Changing a minibinder against an alpha/beta hydrolase fold protein

The target, an alpha/beta hydrolase fold-3 domain-containing protein from Pentapetalae: MVKMVACDLSVLEFWVSLYATMTPTTKEVDFEILPFIRVYKDGSVERLEGSPFAPPTPDQDPETGVSSKDITISENPSVSARLYLPKLTDHTQNQKLPILVYFHGGGFCIESAFGSIYHRYLNNLVSQVHVLAISVEYRLAPEHFLPAAYEDSWAALQWVASQSAGNDKEPWLINNGDFGRIFIGGDSAGANIVHNMAMRAGVESLPCGVKILGAYLVHPYFFSSKAYGSESKEGHEKSLPHVVWDFLYPSATGSVDNPMLNPEGPGAPSLTGIGCDRMLVCVAGKDELIKERGVWYFEIMRKSGWKGEIELFEVEEESHIFHIFNIESENAKAMVKRLASFIFK

The starting 88-residue minibinder: MKFPSNEELKEMKEEIEEVKKEVKKLLKRLKEVEDSDDDDDEKEEKREEILEEIKELKKSFIKRMKAIMKKHDLDEGLLPFFVFYLGF

Co-folded model of the target and the binder:
């Protein structure tokens, strides 16, 4: 039985039973994490959650004025992205924009850069923050277990950096992007990607001398075999973050203590080597899934001796990924404003 | 996908918070039965009664949420999505 980090077992049994009632199946299940995903014994995969495809709007989104289009980064392996360009005026078209490379959430096993939730979120974000955004479509488990998503994310960063120079480049990026102000951002699993890409950037150069200036981690997915804060010690290994990780990365040395999930795990590289100048970590006070680990990550980074600057922003009355789901709320608007101040310091 | 307004999200979230309170009360009663000095037959009778109330609560909650979603022209197939993201 999958355990939410803060739930007792009887409450958890109610919720799992409720989800099973809402998503009935007659096929023989091999493995499931309700309400997200089922893997059947015939090898087929059913994603029970994930927003439907939303087409890009190359001729501007009517609500926001933001243009978007899909591009291919790589064909083998398949890596693609959606580009977002804010409305430009005659007076602003000569100004270069900061670039935000964004990695979506969904536990490395659900959602999409092309999904309606992230498309709506990024149209709104780009219209208000005035960045050029690249939302990366990385490969998902179980069709492609980790480290596939990390490899795809790095390839996306290399592709973005390579657009800063040369011929036959993506016009939206070469004409409008400020390659001296590259930010990486993400939520949940995507924020985990952000950390790991920033770590890699500290030991491996991106093309064309491009550097990551800042990292934006929202409700980040980190974990450890040792409970932290209010996390339950009893049944900790049966908690959702633990069970999901073992599903995502069955070959990971050390399970949830693998450095990609636990930055303090055995063999983890020094955090002083992180290859960006600034970080913003966001947590939601009622995020019963992983709030404790966002605070934990902030503390280990703050104590690490890393030379960059790290900030923590908490919205006390909200749950996991509220800002993507409910973009109209005052707290979601506050998140967007906080990101703008982080990017435009 | 049609995204609900703030007011529509609030209506669904209020139902989710209500069911959270109701389920906690029933589970507390179940624990009190298990911890009581009642004999085994008496405990089993009370346990079965509470489990039936929990079953009816699930059915009632699903029906009420679907009614809210239908009222606002939301895709009822997205019920698990809203229950998860508004409840956690």
């Amino acid at each position: 039985m999958v355990k939410m980090v803060a739930c007792d077992l009887s409450v958890l049994e109610f919720w799992v039973s409720l989800y099973a009632t809402m998503t009935p199946t007659t096929k023989e299940v091999d493995f499931e994490i309700l309400p997200f995903i089922r893997v059947y014994k015939d090898g087929s995969v059913e994603r029970l959650e994930g927003s439907p495809f939303a087409p890009p709007t190359p001729d501007q989104d009517p609500e926001t004025g933001v243009s978007s289009k899909d591009i291919t980064i790589s064909e083998n392996p398949s890596v693609s992205a959606r580009l977002y360009l804010p409305k430009l005026t005659d007076h602003t078209q000569n100004q270069k924009l900061p670039i935000l490379v964004y990695f979506h959430g969904g536990g490395f096993c659900i959602e999409s850069a092309f999904g309606s939730i992230y498309h709506r979120y990024l149209n709104n974000l780009v219209s208000q923050v005035h960045v050029l955004a690249i939302s990366v479509e990385y490969r998902l488990a179980p069709e492609h277990f980790l480290p596939a998503a990390y490899e795809d994310s790095w390839a996306a960063l290399q592709w973005v950096a390579s657009q800063s120079a040369g011929n036959d480049k993506e016009p939206w990026l070469i004409n409008n992007g400020d390659f001296g102000r590259i930010f990486i951002g993400g939520d949940s699993a995507g924020a985990n990607i952000v950390h790991n890409m920033a770590m890699r950037a500290g030991v491996e150069s991106l093309p064309c001398g491009v550097k990551i200036l800042g990292a934006y981690l929202v409700h980040p997915y980190f974990f450890s075999s040792k409970a932290y804060g209010s996390e339950s010690k009893e049944g900790h290994e049966k908690s959702l973050p633990h069970v999901v990780w073992d599903f995502l990365y069955p070959s990971a040395t050390g399970s949830v203590d693998n450095p990609m999930l636990n930055p303090e795990g055995p063999g983890a590289p020094s955090l002083t080597g992180i290859g960006c100048d600034r970080m913003l970590v966001c947590v939601a006070g009622k995020d019963e899934l992983i709030k404790e680990r966002g605070v934990w990550y902030f503390e280990i980074m703050r104590k690490s001796g890393w030379k960059g600057e790290i900030e923590l922003f908490e919205v006390e009355e909200e749950s996991h990924i509220f800002h993507i789901f409910n973009i109209e709320s005052e707290n979601a608007k506050a998140m967007v404003k906080r990101l703008a101040s982080f990017i435009f310091k | 996908m049609k995204f609900p307004s703030n007011e529509e999200l609030k209506e669904m979230k209020e139902e989710i918070e209500e069911v959270k309170k109701e389920v906690k009360k029933l589970l507390k009663r179940l624990k009190e039965v298990e911890d009581s000095d009642d004999d085994d037959d008496e405990k089993e009778e009370k346990r079965e009664e509470i489990l039936e109330e929990i079953k009816e609560l699930k059915k009632s909650f699903i029906k009420r949420m679907k009614a809210i979603m239908k009222k606002h022209d939301l895709d009822e197939g997205l019920l698990p999505f809203f229950v998860f993201y508004l409840g956690f």

The binder's three helices gather around a largely hydrophobic target helix bearing F14, W15, L18, Y19 and M22. Binder helix 3 also reaches target P35, F36 and E49, and shares a patch around target I117 and F325 with the binder's N-terminal end. Below, residues belong to the binder unless marked as the target's. Every structure and binding outcome here comes from computation, not experiment.

1. Should F3L+L79T go into the affinity-maturation round? F3, in the N-terminal loop, rests against target S116, I117 and R120, while L79 in helix 3 meets target M22. Result: No; it is predicted to undermine binding. L3 retains only target R120, and T79 hardly reaches target M22. Both side chains are smaller, so lost hydrophobic coverage is a likely cause. The starting sequence remains the working design.

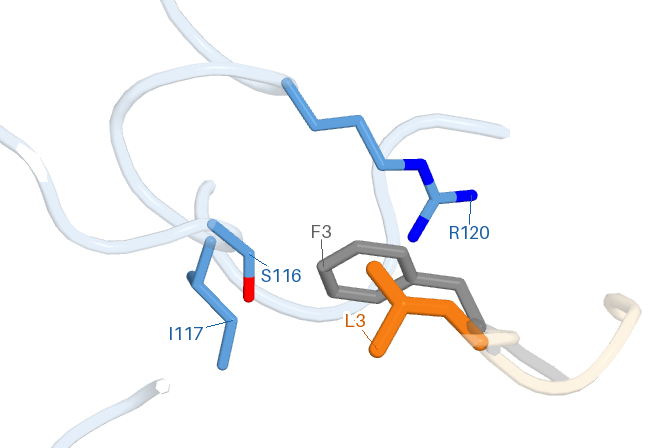
F3L beside target S116, I117 and R120, with the old side chain gray, the new one orange and target residues blue. Throughout, dashed lines are the polar contacts of just the one model drawn; the text goes by what most predictions agree on, which may be fewer bonds.

2. Does K13Q+K20E give better affinity than the working design has? In helix 1, K13 has no lasting target contact and K20 lies against target W15. Result: Yes, better predicted affinity, and both changes are kept. E20 hydrogen-bonds to target W15 and also touches target V11, while Q13 stays out of contact. A carboxylate can accept a hydrogen bond from the indole NH, which lysine cannot. That may explain the gain, though neither change is tested alone.

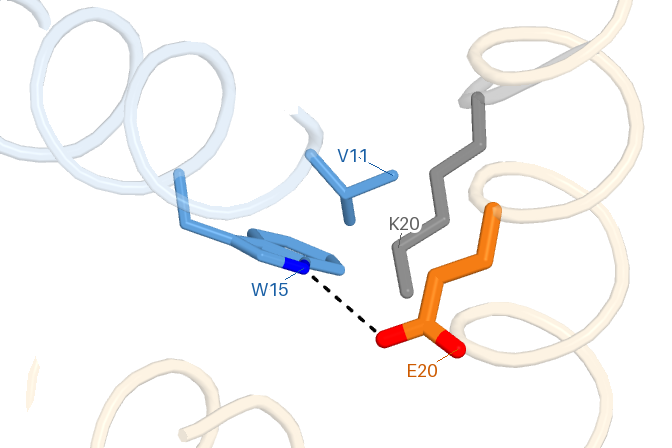
K20E with target V11 and W15.

3. What would you expect I16K+V23Y to do to binding strength? In helix 1, I16 touches target W15, and V23 sits against target V11 and F14. Result: Weaken it, by prediction, so the pair is dropped. Both new residues keep the same partners, but L27 loses target L9 and E34 loses target A6. The bulky tyrosine may shift the helix, at a cost that a new salt bridge from K24 to target D8 does not repay.

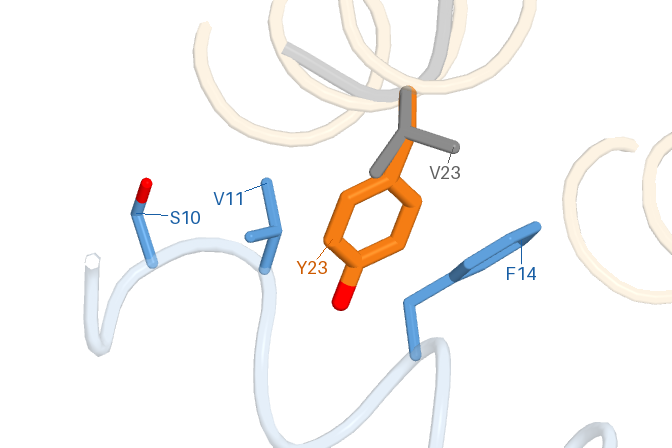
V23Y with target S10, V11 and F14, the old binder laid onto the new pose.

4. What is the expected affinity change for L9I+I16K? In helix 1, L9 contacts target F325 and I16 contacts target W15. Result: A predicted increase, and both changes join the working design. I9 reaches target F325 and N326, K16 still lies along target W15, and N6 gains a backbone hydrogen bond to target E328. The branched isoleucine may seat the N-terminal end better. Since I16K appears in both a losing and a winning pair, its companion seems to matter, and its own effect is unknown.

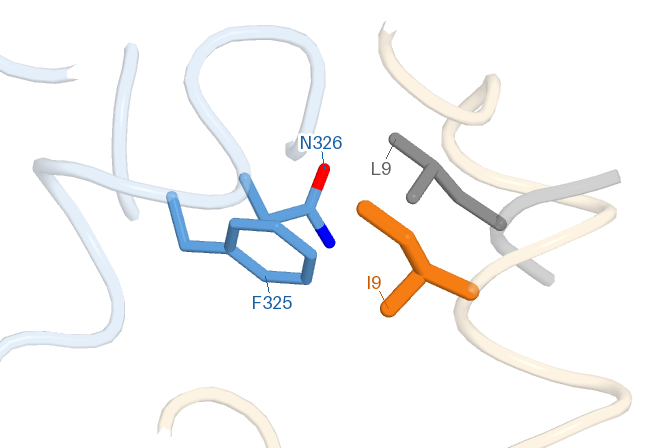
L9I with target F325 and N326.

5. Is N6Y+I62Y affinity-enhancing, affinity-reducing or affinity-neutral? N6 in helix 1 hydrogen-bonds with target N326 and E328 and touches target S329. I62 in helix 2 fits against target L18 and M22. Result: Strongly affinity-reducing in the prediction, and not kept. The variant cannot be placed reliably on the target, so there are no new contacts to interpret. Either site may lack room for a large ring.

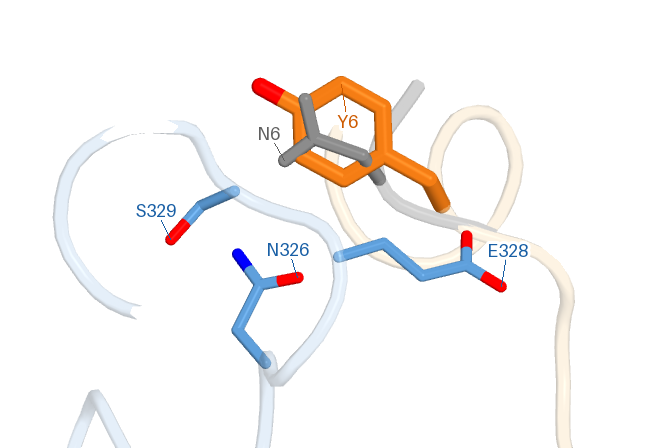
N6Y with target N326, E328 and S329.

6. If G87V were built, would it beat the working design at binding? G87, at the end of helix 3, only grazes target S319. Result: Most likely yes, as modelled, and it is carried forward. V87 nestles against target W15, and neighbouring F88 gains target V16. This lone change earns the credit, probably because valine adds hydrophobic surface where glycine has no side chain.

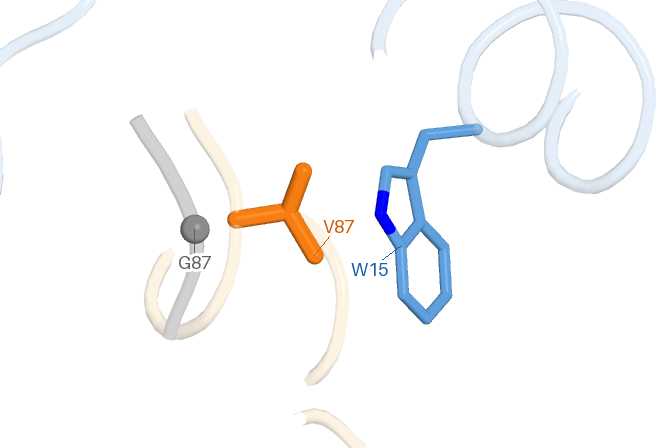
G87V with target W15.

7. Should V83E+F84E go forward for affinity maturation? In helix 3, V83 contacts target W15 and M22, and F84 contacts target P35, F36 and E49. Result: No; it is predicted to undermine binding severely. No dependable bound arrangement emerges. Burying two carboxylates in mostly nonpolar surroundings, one beside acidic target E49, is probably too costly.

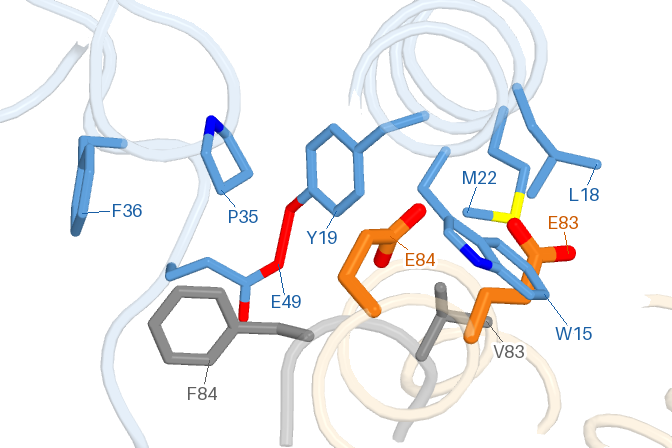
V83E+F84E laid onto the earlier design's pose, with target W15, L18, Y19, M22, P35, F36 and E49.

8. Does E17D+F81R improve on the working design's affinity? E17 in helix 1 has no regular partner, while F81 in helix 3 leans on target S51 and F325. Result: No, predicted affinity is about equal, and the working design stands. D17 forms a salt bridge with target K286. R81 forms another with target E49 and hydrogen-bonds to the backbone of target G50. These polar gains may merely offset the lost aromatic packing and the lost bond from N6 to target E328.

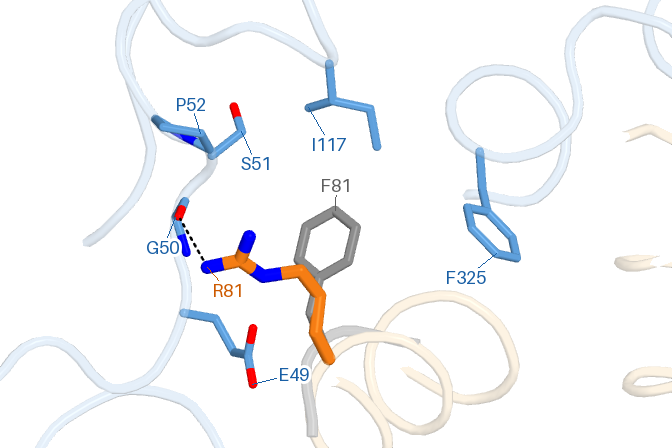
F81R with target E49, G50, S51, P52, I117 and F325.

9. What, if anything, would K24T+E34D do to binding strength? In helix 1, K24 touches target V11 and E34 touches target C7. Result: Probably nothing, according to the prediction, so neither is adopted. The shorter T24 just brushes target V11, and D34 has no stable contact. These peripheral contacts seem to contribute little.

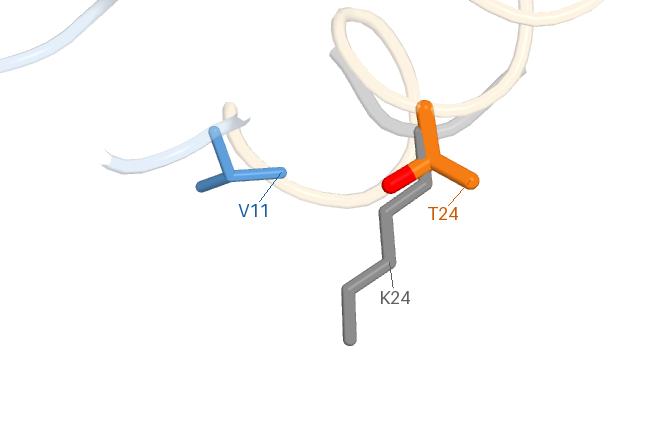
K24T with target V11.

10. What affinity change is expected for L79I+F88L? L79 meets target M22, and the C-terminal F88 sits among target L12, W15, V16 and P35. Result: A large predicted decrease, so the pair is discarded. L88 keeps only target P35, and I79 scarcely meets target M22. Leucine probably cannot fill the space the ring occupies, although position 79 may share the blame, as its contact also fades in the variant with L79T.

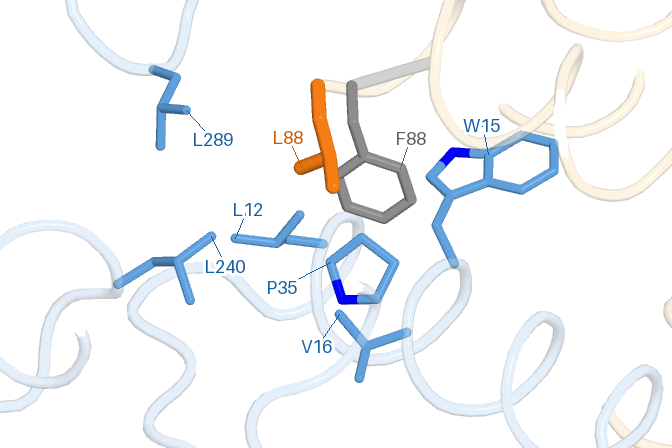
F88L with target L12, W15, V16, P35, L240 and L289.

11. Would Y85M+L86H enhance affinity, reduce it or leave it alone? In helix 3, Y85 hydrogen-bonds to target E111 and lies against target I117, I321 and F325. L86 only skims target S319 and F325. Result: Sharply reduce it, as computed, and neither change is kept. M85 retains only target F325, H86 makes little contact, and both I9 and F82 lose target F325. Methionine lacks the ring and hydroxyl that seem to suit this pocket, and the more polar histidine may also disturb nearby packing.

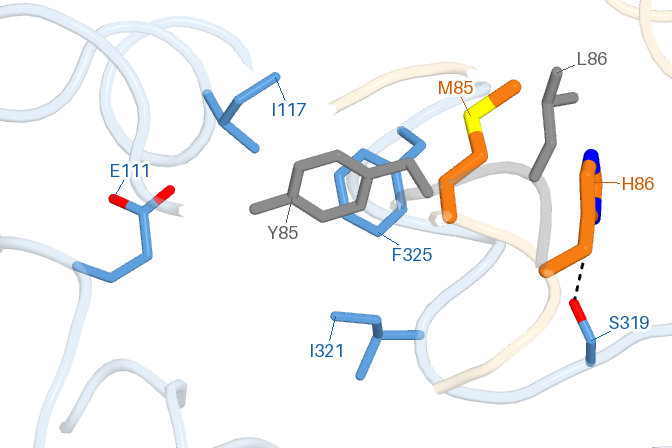
Y85M+L86H with target E111, I117, S319, I321 and F325.

12. Assuming P80H+F84N were built, would it outdo the working design? P80 in helix 3 sits against target Y19, M22 and T23, and F84 against target P35, F36 and E49. Result: Probably not; it is predicted to fall short and is set aside. H80 keeps those partners and hydrogen-bonds to the backbone of target L48. N84 hydrogen-bonds to target E49 but loses target F36. The new bonds may not make up for losing the aromatic ring or proline's rigidity.

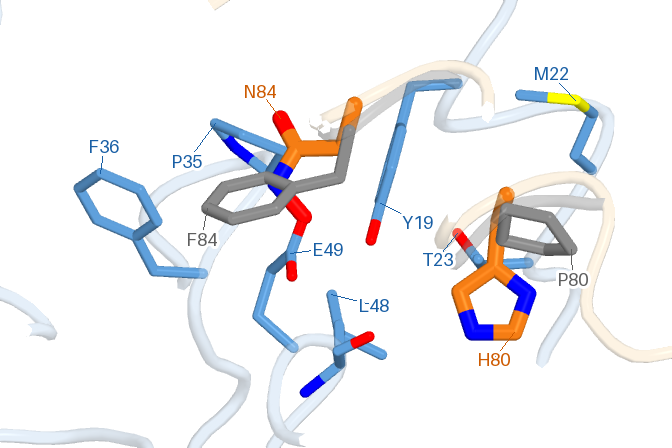
P80H+F84N with target Y19, M22, T23, P35, F36, L48 and E49.

13. Does K16F+F84L belong in the affinity-maturation round? K16 runs alongside target W15, while F84 covers target P35, F36 and E49. Result: No; modelled binding is weaker. F16 still touches target W15, but L84, like N84, misses target F36. This suggests that position 84 needs reach as well as hydrophobicity, though a cost from K16F cannot be excluded.

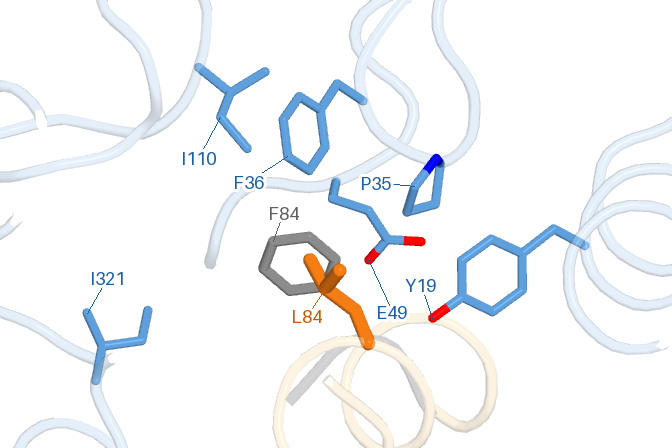
F84L with target Y19, P35, F36, E49, I110 and I321.

14. Does L27M+L86E offer better affinity than the working design? L27 in helix 1 contacts target L9, S10 and V11, while L86 lightly brushes target S319 and F325. Result: No, much poorer predicted affinity, so the pair is rejected. M27 holds only target S10. E86 meets target S319, but I9 loses target F325 and N6 loses its bond to target E328. Both polar replacements of L86 coincide with that I9 loss, hinting that leucine supports the patch indirectly.

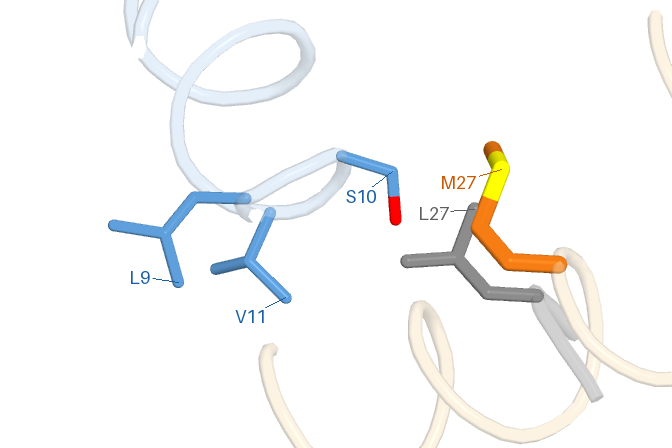
L27M with target L9, S10 and V11.

15. How would you expect K16W+P80Q to affect binding strength? K16 touches target W15, and P80 touches target Y19, M22 and T23. Result: It is predicted to weaken binding greatly and is not adopted. W16 spreads across target V11, F14 and W15, but V19 and E20 lose target W15, hydrogen bond included. Q80 gains a backbone hydrogen bond to target Y19 and loses target T23. The added tryptophan may crowd out useful neighbours, and removing proline may loosen helix 3.

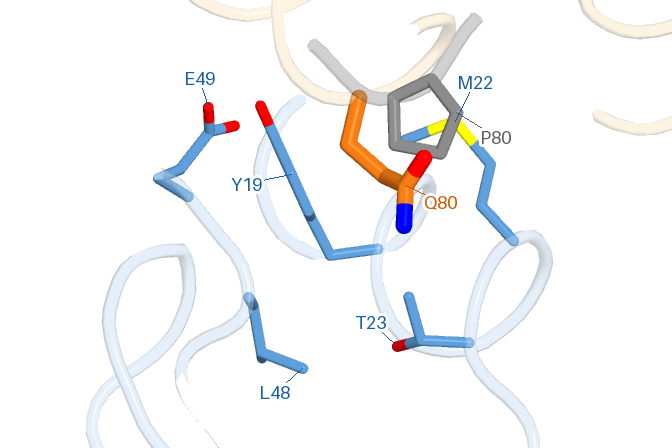
P80Q with target Y19, M22, T23, L48 and E49.

The best design carries L9I+K13Q+I16K+K20E+G87V and is predicted to bind far better than the start, with a confidently modelled interface: MKFPSNEEIKEMQEEKEEVEKEVKKLLKRLKEVEDSDDDDDEKEEKREEILEEIKELKKSFIKRMKAIMKKHDLDEGLLPFFVFYLVF

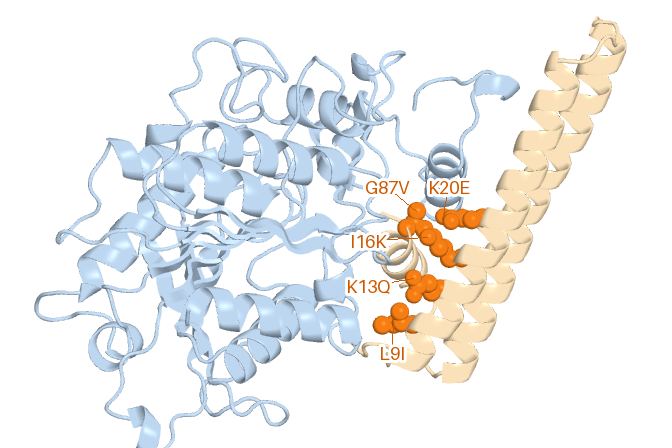
The final complex, with the target pale blue, the binder pale orange and side chains that differ from the start as orange spheres.

What does this target want from a binder? The predictions favor close packing around target W15, with a hydrogen-bond acceptor at position 20, a small hydrophobic side chain at 87 and an aromatic ring at 88. Of these, only V87 is tested alone. Along the same target helix they favor keeping the nonpolar V23, L27, I62, L79, P80 and V83. Elsewhere they favor phenylalanine at 84 to reach target F36, tyrosine at 85 to bond with target E111, and N6, I9 and a nonpolar residue at 86 around target F325 and N326.

Positions 17, 24, 34 and 81 appear more tolerant, at least in the pairs tried. The predictions disfavor variants that put bulky rings at 6, 16, 23 or 62, shrink the aromatics at 3, 84, 85 or 88, or bring acids to 83, 84 or 86. Extra hydrogen bonds and salt bridges bring no predicted gain where aromatic packing is given up for them.